# Side-chain changes in an antibody Fv against a DUF1573 domain-containing protein

A surface rich in arginine and lysine poses a mixed chemical problem: its charged tips need water or polar partners, while the hydrocarbon stems beneath them can be buried. The site considered here, on a DUF1573 domain-containing protein from a Candidatus Rokubacteria bacterium, combines such residues with acidic and nonpolar ones across strands and loops. All structures and binding effects below, however plausible, are computed predictions rather than measurements.

Target sequence: MSVMLIGLAMLAPASARGLAQTALARAEAQQAPGVRVEVRELKRTSGDTLTLRAVVVNDSDQKFKVAEGTSLSVPRIYLLDTANRRKYTVVRDEKAKCICSPSPMVKAKSRAEIWAKFGAPPEGVQKLTVVIPQFAPLENVPIRQ

Starting Fv: VH: QVQLVQSGAEVKKPGSSVKVSCKASGGSIRIYPLSWVRQAPGQGLEWMGWIFSADDYTNYAQKFQGRVIITADESSNTAYMELNSLKSEDTAVYYCAKNEPERVGTGYQTSENPLDIWGQGTMVTVSS VL: DIVLTQTPLSLPVSLGDQASISCRSSQSLEDPNGLSELHWYLQKPGQSPKLLIYKISNRASGVPDRFSGSGSGTDFTLKISRVEAEDLGVYFCSQTQIDDRATFGAGTKLELK

Backbone model:
């Protein structure tokens, strides 16, 4: 009984903790109860850029549009380096199109991924605040290689 | 390099409206935010609002909410500021001005950069 | 909105003098929830404003090194180490909030004694 209980606990199917996607940070939607965003990746990428990947999780009974208004993408995400008083907005091409994902409509009880590219901060910067409109700021998000 | 050329001076009666134009050359108005700032005679500068037409986004100073409309026509590369219900205290020089974009690789970003290029100004006089 | 208060409103100088202009904001510009940046403009008679200093201390292109900006929190200063005739005009401080809304100070007129 005791050995089997210990063995079962150690061999339990991947628990929510073991199979749960690990977030670098999470924030609640400010006006949509049951909706949150989880930052999965904030990584330096080629060409002196930084890539944000996040998941919007909708545990509510209503659909949720990630981008404000009629926007078809997520161009209004920004990053803050509060220690150096610097803001980073999403990179755009020569036609002002953001280098960012489409704006999902996240169905009730569903989730969707979003991503955006930014100019990379200097190498000494190891953390940023991630601001995704409609959500509380995600402070102290670590930058990965 | 971008240049901003504004429409000519106007004289208006109280209660009417004015629409000032700002034509850009040397670059598309789509690729940067463009602000409107006014200056009453002998007084300081007053920010009215801005437009970023690529995002269909405008932002107005609280003082001008409900009276100002800022628009852009990308085909003519021209921005407009319309101020309604004019009063004598609206007598001012009206400027358009743009933010400097920052290069990132082959692209750019439009962070909170200062207003670096200004139009020549348009005098609007409101008198009875 | 953030209010910027400049002092003095008029600053009489002789050429070669050092000049100092103050800008005080009604709220800290270092507030994490309202991070904003302070800039300085020079407007000469009959001209549009020209950017002089951005983000507190960075000189705009072509601005001589006799101009310097400093400060933090609510208190900011523009200094001119040796005033030249081309420096005469009205100086404005300006702040830009994180959502790009802006305000300006009332101006400081730098003029000959």
């Amino acid at each position: 009984m005791s050995v089997m209980l210990i063995g079962l606990a150690m061999l339990a199917p991947a628990s929510a903790r073991g199979l749960a996607q690990t977030a670098l940070a999470r924030a609640e939607a400010q006006q949509a109860p049951g909706v949150r965003v989880e930052v999965r990746e904030l990584k330096r990428t080629s060409g002196d850029t930084l890539t944000l990947r996040a998941v919007v999780v909708n545990d509510s009974d209503q659909k949720f549009k990630v981008a404000e208004g009629t926007s078809l993408s997520v161009p209004r995400i920004y990053l803050l380096d509060t220690a150096n008083r610097r803001k980073y907005t999403v990179v755009r091409d020569e036609k002002a199109k953001c280098i960012c994902s489409p704006s999902p409509m996240v169905k009730a009880k569903s989730r969707a991924e979003i991503w955006a590219k930014f100019g990379a901060p200097p190498e000494g910067v190891q953390k940023l605040t991630v601001v995704i409109p409609q959500f509380a700021p995600l402070e102290n998000v670590p930058i990965r290689q | 390099q971008v240049q901003l050329v504004q429409s000519g001076a106007e004289v208006k009666k109280p209660g009417s409206s004015v629409k000032v134009s700002c034509k850009a050359s040397g670059g598309s108005i789509r690729i940067y935010p463009l602000s409107w700032v006014r200056q009453a005679p002998g007084q300081g500068l007053e920010w009215m609002g801005w437009i970023f037409s690529a995002d269909d986004y405008t932002n107005y100073a609280q003082k001008f909410q409900g009276r100002v409309i800022i628009t852009a026509d990308e085909s003519s590369n021209t921005a407009y500021m319309e101020l309604n219900s004019l009063k004598s205290e609206d007598t001012a020089v009206y400027y358009c001005a743009k933010n400097e974009p920052e290069r990132v690789g082959t692209g750019y970003q439009t962070s909170e950069n200062p207003l670096d290029i200004w139009g020549q100004g348009t005098m609007v006089t409101v008198s009875s | 909105d953030i209010v910027l208060t400049q002092t003095p409103l008029s600053l009489p100088v002789s050429l070669g003098d050092q000049a100092s202009i103050s800008c005080r904001s009604s709220q800290s510009l270092e507030d994490p929830n309202g991070l904003s940046e302070l800039h300085w403009y020079l407007q000469k008679p009959g001209q549009s404003p020209k950017l002089l200093i951005y983000k507190i201390s960075n000189r705009a292109s072509g601005v001589p090194d006799r101009f310097s900006g400093s400060g933090s929190g609510t208190d900011f200063t523009l200094k001119i180490s040796r005033v030249e005739a081309e420096d005469l005009g009205v100086y404005f401080c300006s702040q830009t909030q994180i959502d790009d809304r802006a305000t300006f100070g009332a101006g400081t007129k730098l003029e000959l004694k």

Binder residues are marked HC (heavy chain) or LC (light chain), and unmarked residues belong to the target. Numbering is sequential along each chain and follows no antibody scheme. Each mutant is made from, and compared with, the running best, initially the starting Fv.

## HC Y108L

HC Tyr108, in CDR-H3, forms a backbone-to-backbone hydrogen bond with Arg92 and lies against Arg92, Asp93 and Ala96. Consider HC Y108L, which tends to worsen predicted binding. The mutant has no reliably modelled binding geometry, so its contacts cannot be read. On this background, the broad ring may help to seat the loop.

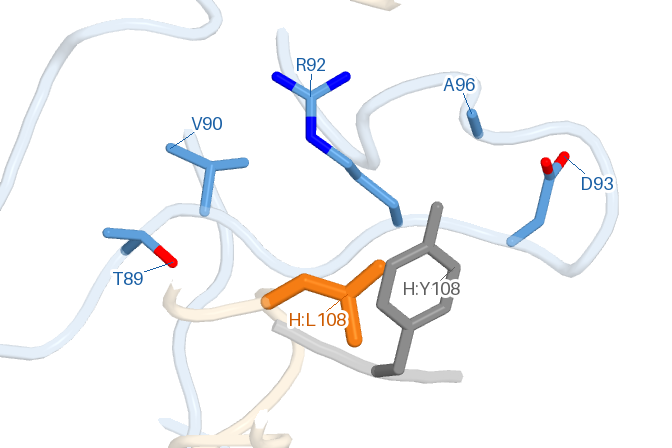
HC Y108L laid onto the earlier design's pose near Thr89, Val90, Arg92, Asp93 and Ala96, with the old side chain gray, the new one orange and target residues blue. Here and below, any dashes link polar atoms that lie close in one sampled model; the discussion ignores those that don't recur across predictions.

## HC Y57L

HC Tyr57, in CDR-H2, rests against Arg76. It is through HC Y57L that the binder is modified, and its predicted affinity falls. Leucine only grazes Arg76, the binder shifts, and the hydrogen bonds from the LC Leu29 and LC Ser36 backbones to Arg85 disappear. A flat aromatic face probably suits the arginine better than a branched chain does.

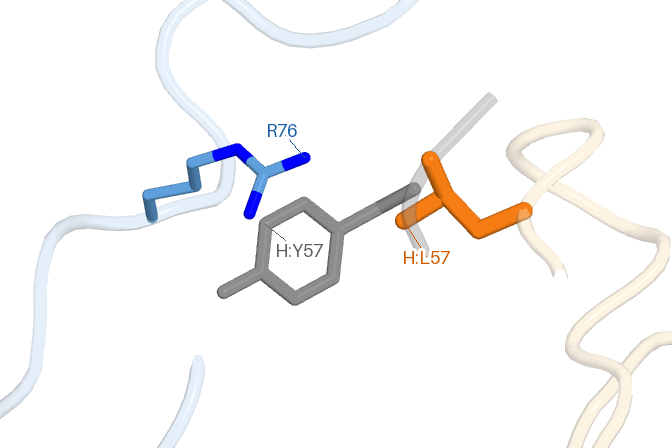
HC Y57L beside Arg76.

## LC L29A

LC Leu29, in CDR-L1, hydrogen-bonds to Arg85 through its backbone. Should the binder carry LC L29A, its affinity is predicted to rise, and this mutant becomes the running best. The backbone bond survives, and an unfavorable approach of LC Lys55 to the similarly charged Arg86 disappears. HC Thr110 gains packing on Thr89, while HC Tyr108 trades side-chain contact with Arg92 and Ala96 for Glu94. The benefit seems indirect, perhaps from a smaller residue letting the loops settle.

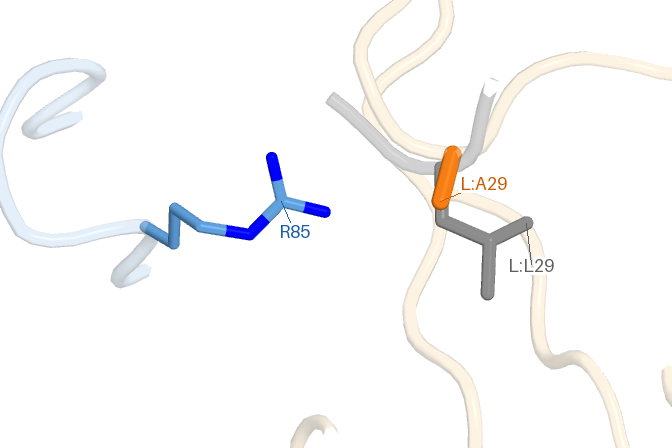
LC L29A beside Arg85.

## HC G107S

HC Gly107, in CDR-H3, makes only glancing contact with Val91 and Arg92. With HC G107S, the modelled hold on the target loosens. Serine reaches Val91, but HC Thr110 loses its packing on Thr89. A small polar group probably buries too little nonpolar surface to repay the cost of taking its hydroxyl out of water.

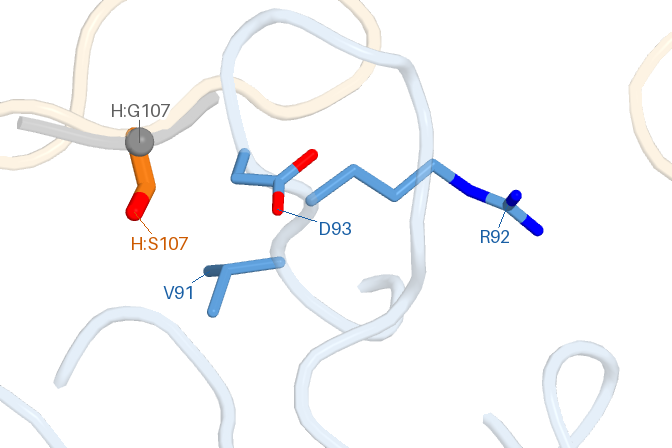
HC G107S near Val91, Arg92 and Asp93.

## HC A54F

HC Ala54, in CDR-H2, lies just within reach of Arg92 and Ala96. Consider HC A54F, which tends to weaken computed binding. The ring meets Ala96 and Lys97, but neighboring HC Asp55 loses contact with Pro75. The added bulk may disturb a more valuable part of the loop.

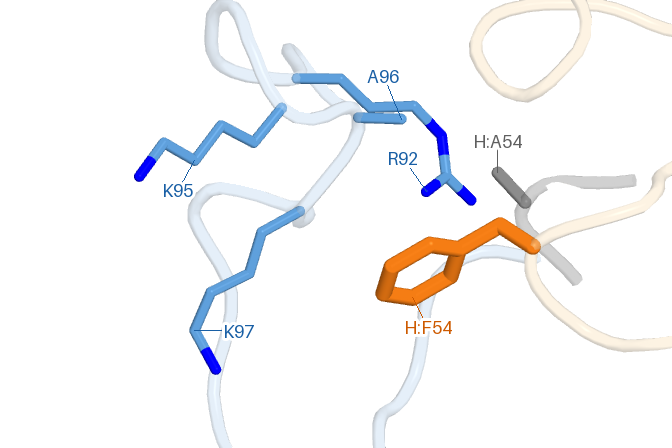
HC A54F near Arg92, Lys95, Ala96 and Lys97.

## HC F52M

HC Phe52, also in CDR-H2, sits against Arg92. It is through HC F52M that this contact is altered, and predicted affinity holds about steady. Methionine likewise covers Arg92, suggesting that a sizable nonpolar side chain suffices without being aromatic. The running best keeps phenylalanine.

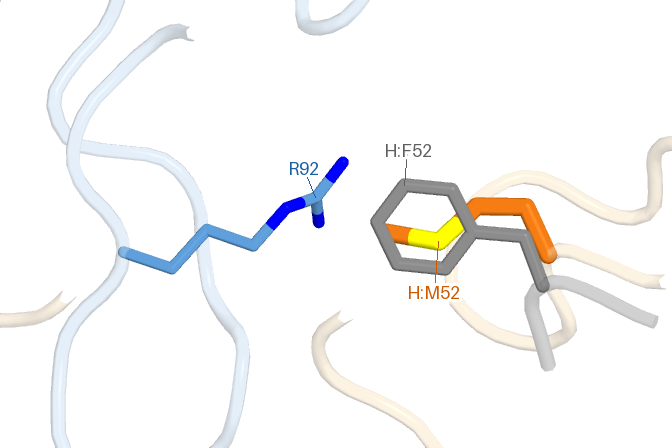
HC F52M beside Arg92.

## HC Q109I

HC Gln109, in CDR-H3, lightly brushes Arg86, Tyr88, Thr89 and Gly119. Should the binder carry HC Q109I, its affinity is expected to fall. Isoleucine only skims Thr89 and the binder moves, breaking the salt bridge from HC Glu102 to Arg86 and pulling HC Val104 off Val91 and Gly119. A β-branched residue may fit this loop poorly, so a position with little direct contact can still matter.

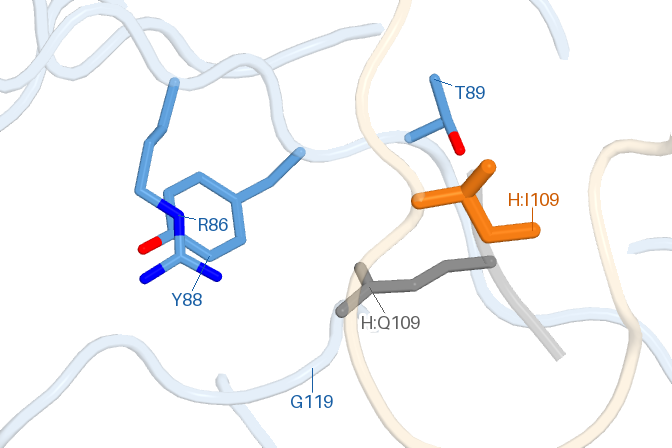
HC Q109I near Arg86, Tyr88, Thr89 and Gly119.

## LC L35Y

LC Leu35, in CDR-L1, lies against Leu80 and Thr82 in the running best. With LC L35Y, the predicted hold is essentially unchanged. Tyrosine meets the same residues, so the patch appears to accept a ring without rewarding it. Leucine stays.

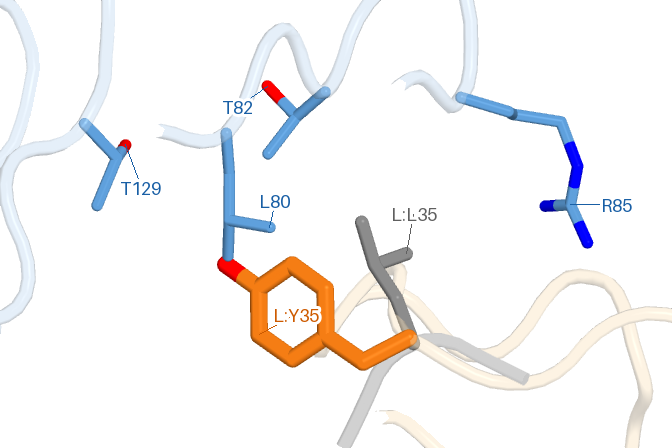
LC L35Y near Leu80, Thr82, Arg85 and Thr129.

## HC Y57E

HC Tyr57 still presents its ring to Arg76. Consider HC Y57E, which tends to worsen modelled binding. Glutamate keeps contact with Arg76 and forms a salt bridge, but packing is lost between LC Glu37 and Arg85 and between LC Ile98 and Leu80. Together with the leucine mutant, this suggests that neither charge pairing nor nonpolar bulk replaces the ring.

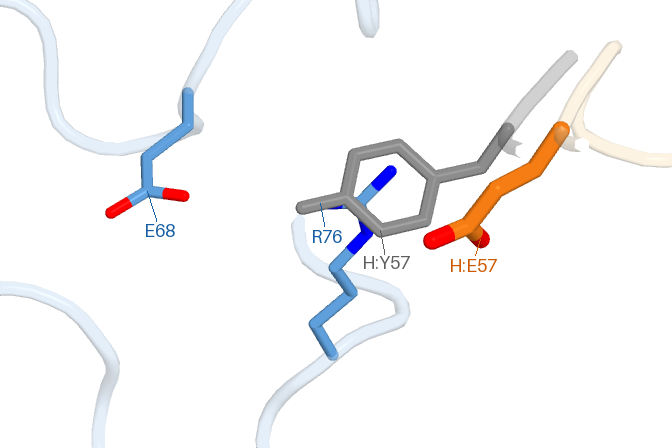
HC Y57E near Glu68 and Arg76.

## HC D55Q

HC Asp55, in CDR-H2, touches Pro75 and forms a salt bridge with Arg92. It is through HC D55Q that the charge is removed, and predicted affinity falls sharply. Glutamine keeps the Pro75 contact but loses the bridge. Farther away, HC Glu112 loses its own bridge to Arg86, and LC Lys55 again approaches that arginine. The aspartate probably anchors the wider interface as well as its immediate partner.

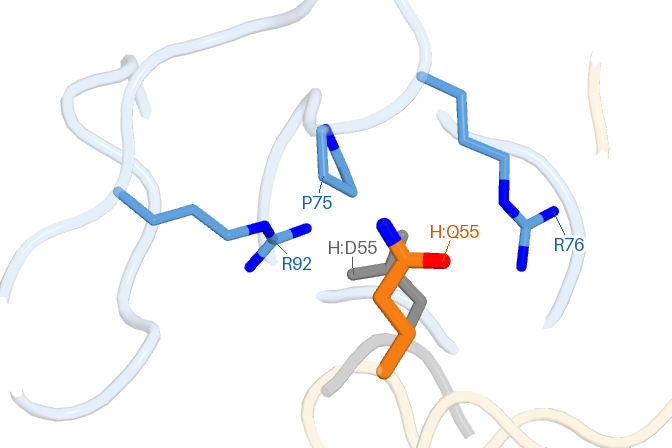
HC D55Q near Pro75, Arg76 and Arg92.

## HC Y32H

HC Tyr32, in CDR-H1, makes marginal contact with Thr89. Should the binder carry HC Y32H, its computed affinity stays about the same. Histidine has no persistent target contact. HC Glu112 gains a hydrogen bond to the Lys87 backbone while LC Lys55 loses one to the Arg85 backbone, and such shifts may cancel. Tyrosine is retained.

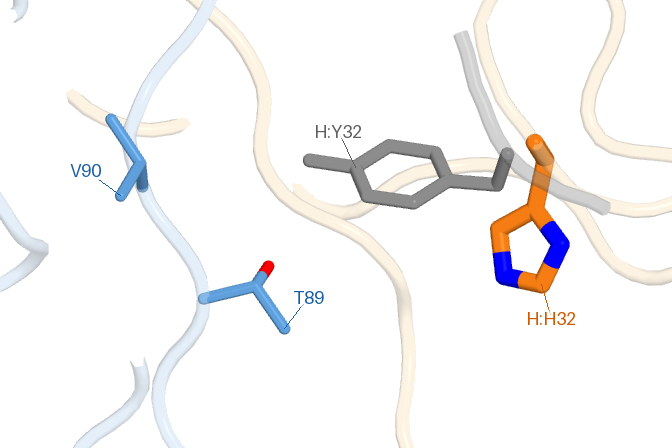
HC Y32H near Thr89 and Val90.

## HC G107L

HC Gly107 has no side chain to extend its slight contact with Val91 and Arg92. With HC G107L, the predicted hold tightens, and the change enters the running best. Leucine nestles against Val91, Arg92, Asp93 and Ile99, although HC Val104 gives up Val91 and HC Thr110 its packing on Thr89. Unlike serine, leucine seems large and nonpolar enough to make filling this space worthwhile.

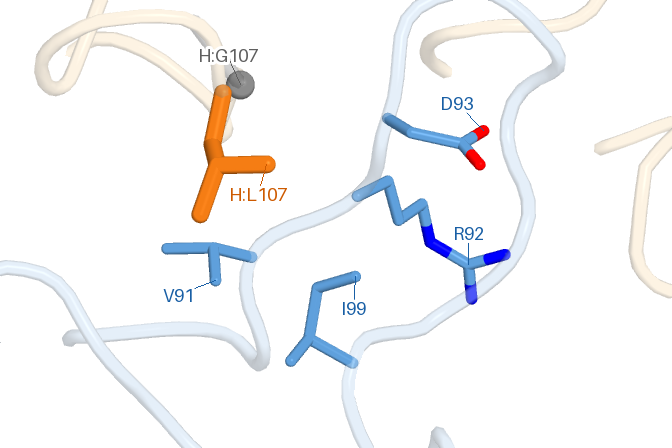
HC G107L near Val91, Arg92, Asp93 and Ile99.

## HC Y108L

HC Tyr108, now next to HC Leu107, keeps its backbone bond to Arg92 and lies against Asp93 and Glu94. Consider HC Y108L on this background, where it tends to leave predicted binding alone. Leucine preserves the backbone bond but loses the packing, and is not carried forward. HC Leu107 may now supply support that once depended on the ring, though LC L29A has also been added since the earlier test.

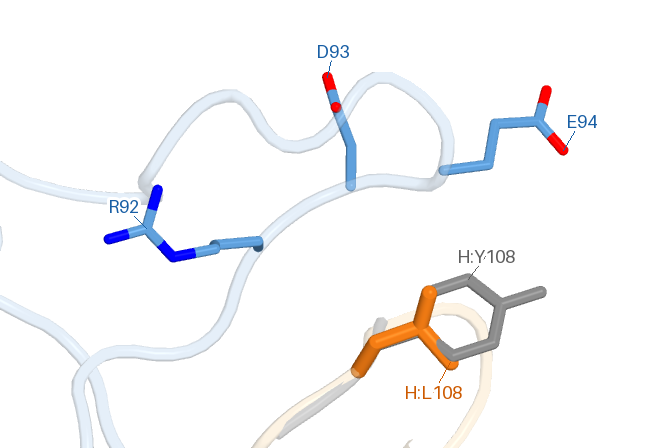
HC Y108L near Arg92, Asp93 and Glu94.

## HC V104T

HC Val104, in CDR-H3, contacts Asp48 and Gly119. It is through HC V104T that a methyl becomes a hydroxyl, and modelled affinity falls. Threonine merely grazes Gly47, Asp48 and Gly119. Because the two side chains are similar in shape, the loss probably reflects a preference for nonpolar surface here.

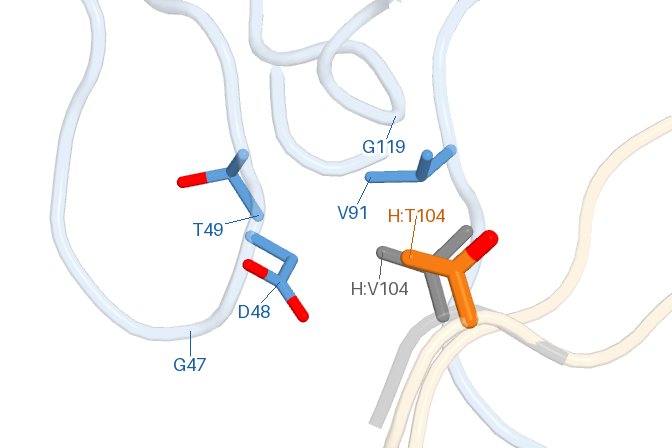
HC V104T near Gly47, Asp48, Thr49, Val91 and Gly119.

## LC P32A

LC Pro32, in CDR-L1, is at the limit of contact with Thr82. Should the binder carry LC P32A, its affinity is expected to hold about steady. Alanine makes no lasting target contact, and HC Thr110 regains packing on Thr89 without evident benefit. The position appears peripheral, and proline remains.

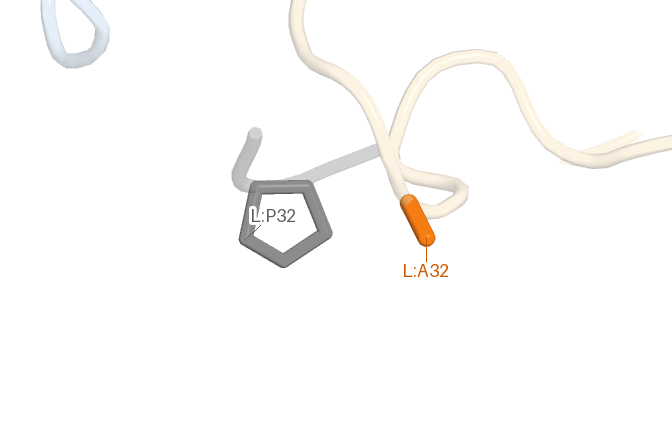
LC P32A with the old binder laid onto the new pose and no target residue close enough to draw.

## HC T110Q

HC Thr110, in CDR-H3, now only brushes Arg86 and Thr89. With HC T110Q, the computed hold tightens, and this mutant becomes the running best. Glutamine lies against Thr89 and hydrogen-bonds to it through its backbone. CDR-H1 also engages further: HC Ile31 meets Glu94, while HC Tyr32 bonds to the Val90 backbone and covers Arg92. LC Ile98 loses contact with Leu80. The longer, unbranched side chain may let the heavy chain seat more closely.

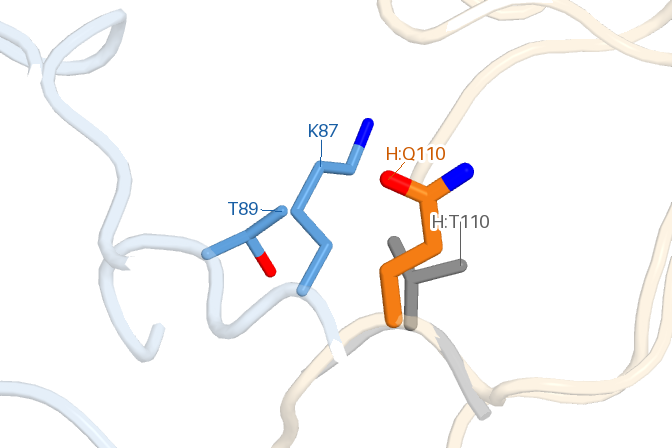
HC T110Q near Lys87 and Thr89.

## LC S36H

LC Ser36, in CDR-L1, hydrogen-bonds to Arg85 through its backbone. Consider LC S36H, which tends to leave predicted binding much as it is. Histidine keeps that bond, while LC Ile98 regains Leu80 and LC Leu35 loses packing on Arg85. A main-chain interaction plausibly depends little on the side chain, and serine is kept.

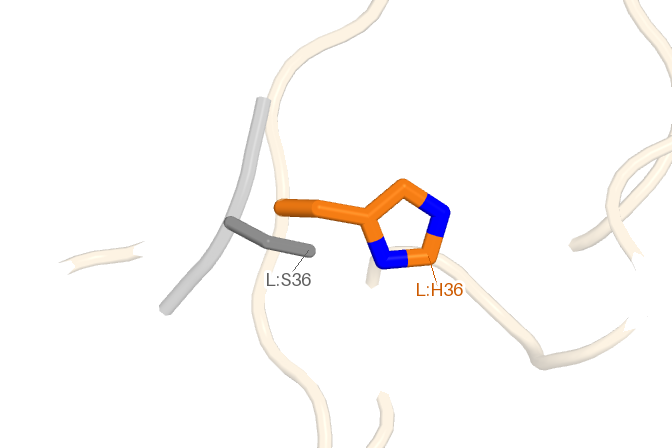
LC S36H, with no target residue close enough to draw.

## The resulting design

The best design overall carries HC G107L/T110Q and LC L29A. It is predicted to bind far better than the starting Fv, and its interface is modelled with confidence.

Final Fv: VH: QVQLVQSGAEVKKPGSSVKVSCKASGGSIRIYPLSWVRQAPGQGLEWMGWIFSADDYTNYAQKFQGRVIITADESSNTAYMELNSLKSEDTAVYYCAKNEPERVGTLYQQSENPLDIWGQGTMVTVSS VL: DIVLTQTPLSLPVSLGDQASISCRSSQSAEDPNGLSELHWYLQKPGQSPKLLIYKISNRASGVPDRFSGSGSGTDFTLKISRVEAEDLGVYFCSQTQIDDRATFGAGTKLELK

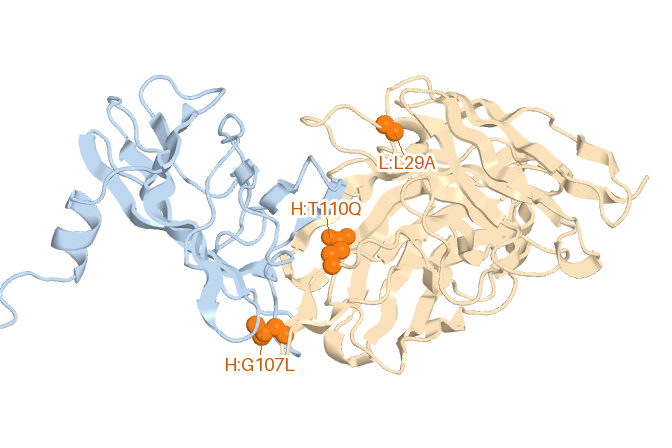
The whole final complex, with the target pale blue, the binder pale orange and the side chains that differ from the start as orange spheres.

## What this target wants from a binder

The predictions favor a binder that follows the target from Arg85 to Glu94, pairing its basic side chains with acids and its polar groups with main-chain hydrogen bonds. The strongest case is for an acid at HC 55, facing Arg92. HC Glu102 and HC Glu112 meet Arg86, LC Glu37 meets Arg85 and LC Asp100 meets Lys87, although these positions are not varied. The backbones of HC 108, HC 110, LC 29, LC 36 and LC 98 supply hydrogen bonds along the same stretch.

Around this polar framework, the models favor leucine at HC 107 against Val91 and Ile99, nonpolar valine at HC 104, tyrosine at HC 57 against Arg76, glutamine at HC 109 and HC 110, and a small residue at LC 29. HC 52 and LC 35 accept either of the bulky side chains compared, and LC 32 and LC 36 also appear tolerant. Tolerance at HC 108 depends on the background, and that at HC 32 is seen only before its tyrosine gains closer contacts.

The predictions argue against neutralizing HC 55, placing a small hydroxyl side chain at HC 104 or HC 107, adding a large ring at HC 54, introducing isoleucine at HC 109, or giving up the ring at HC 57, even for a new salt bridge.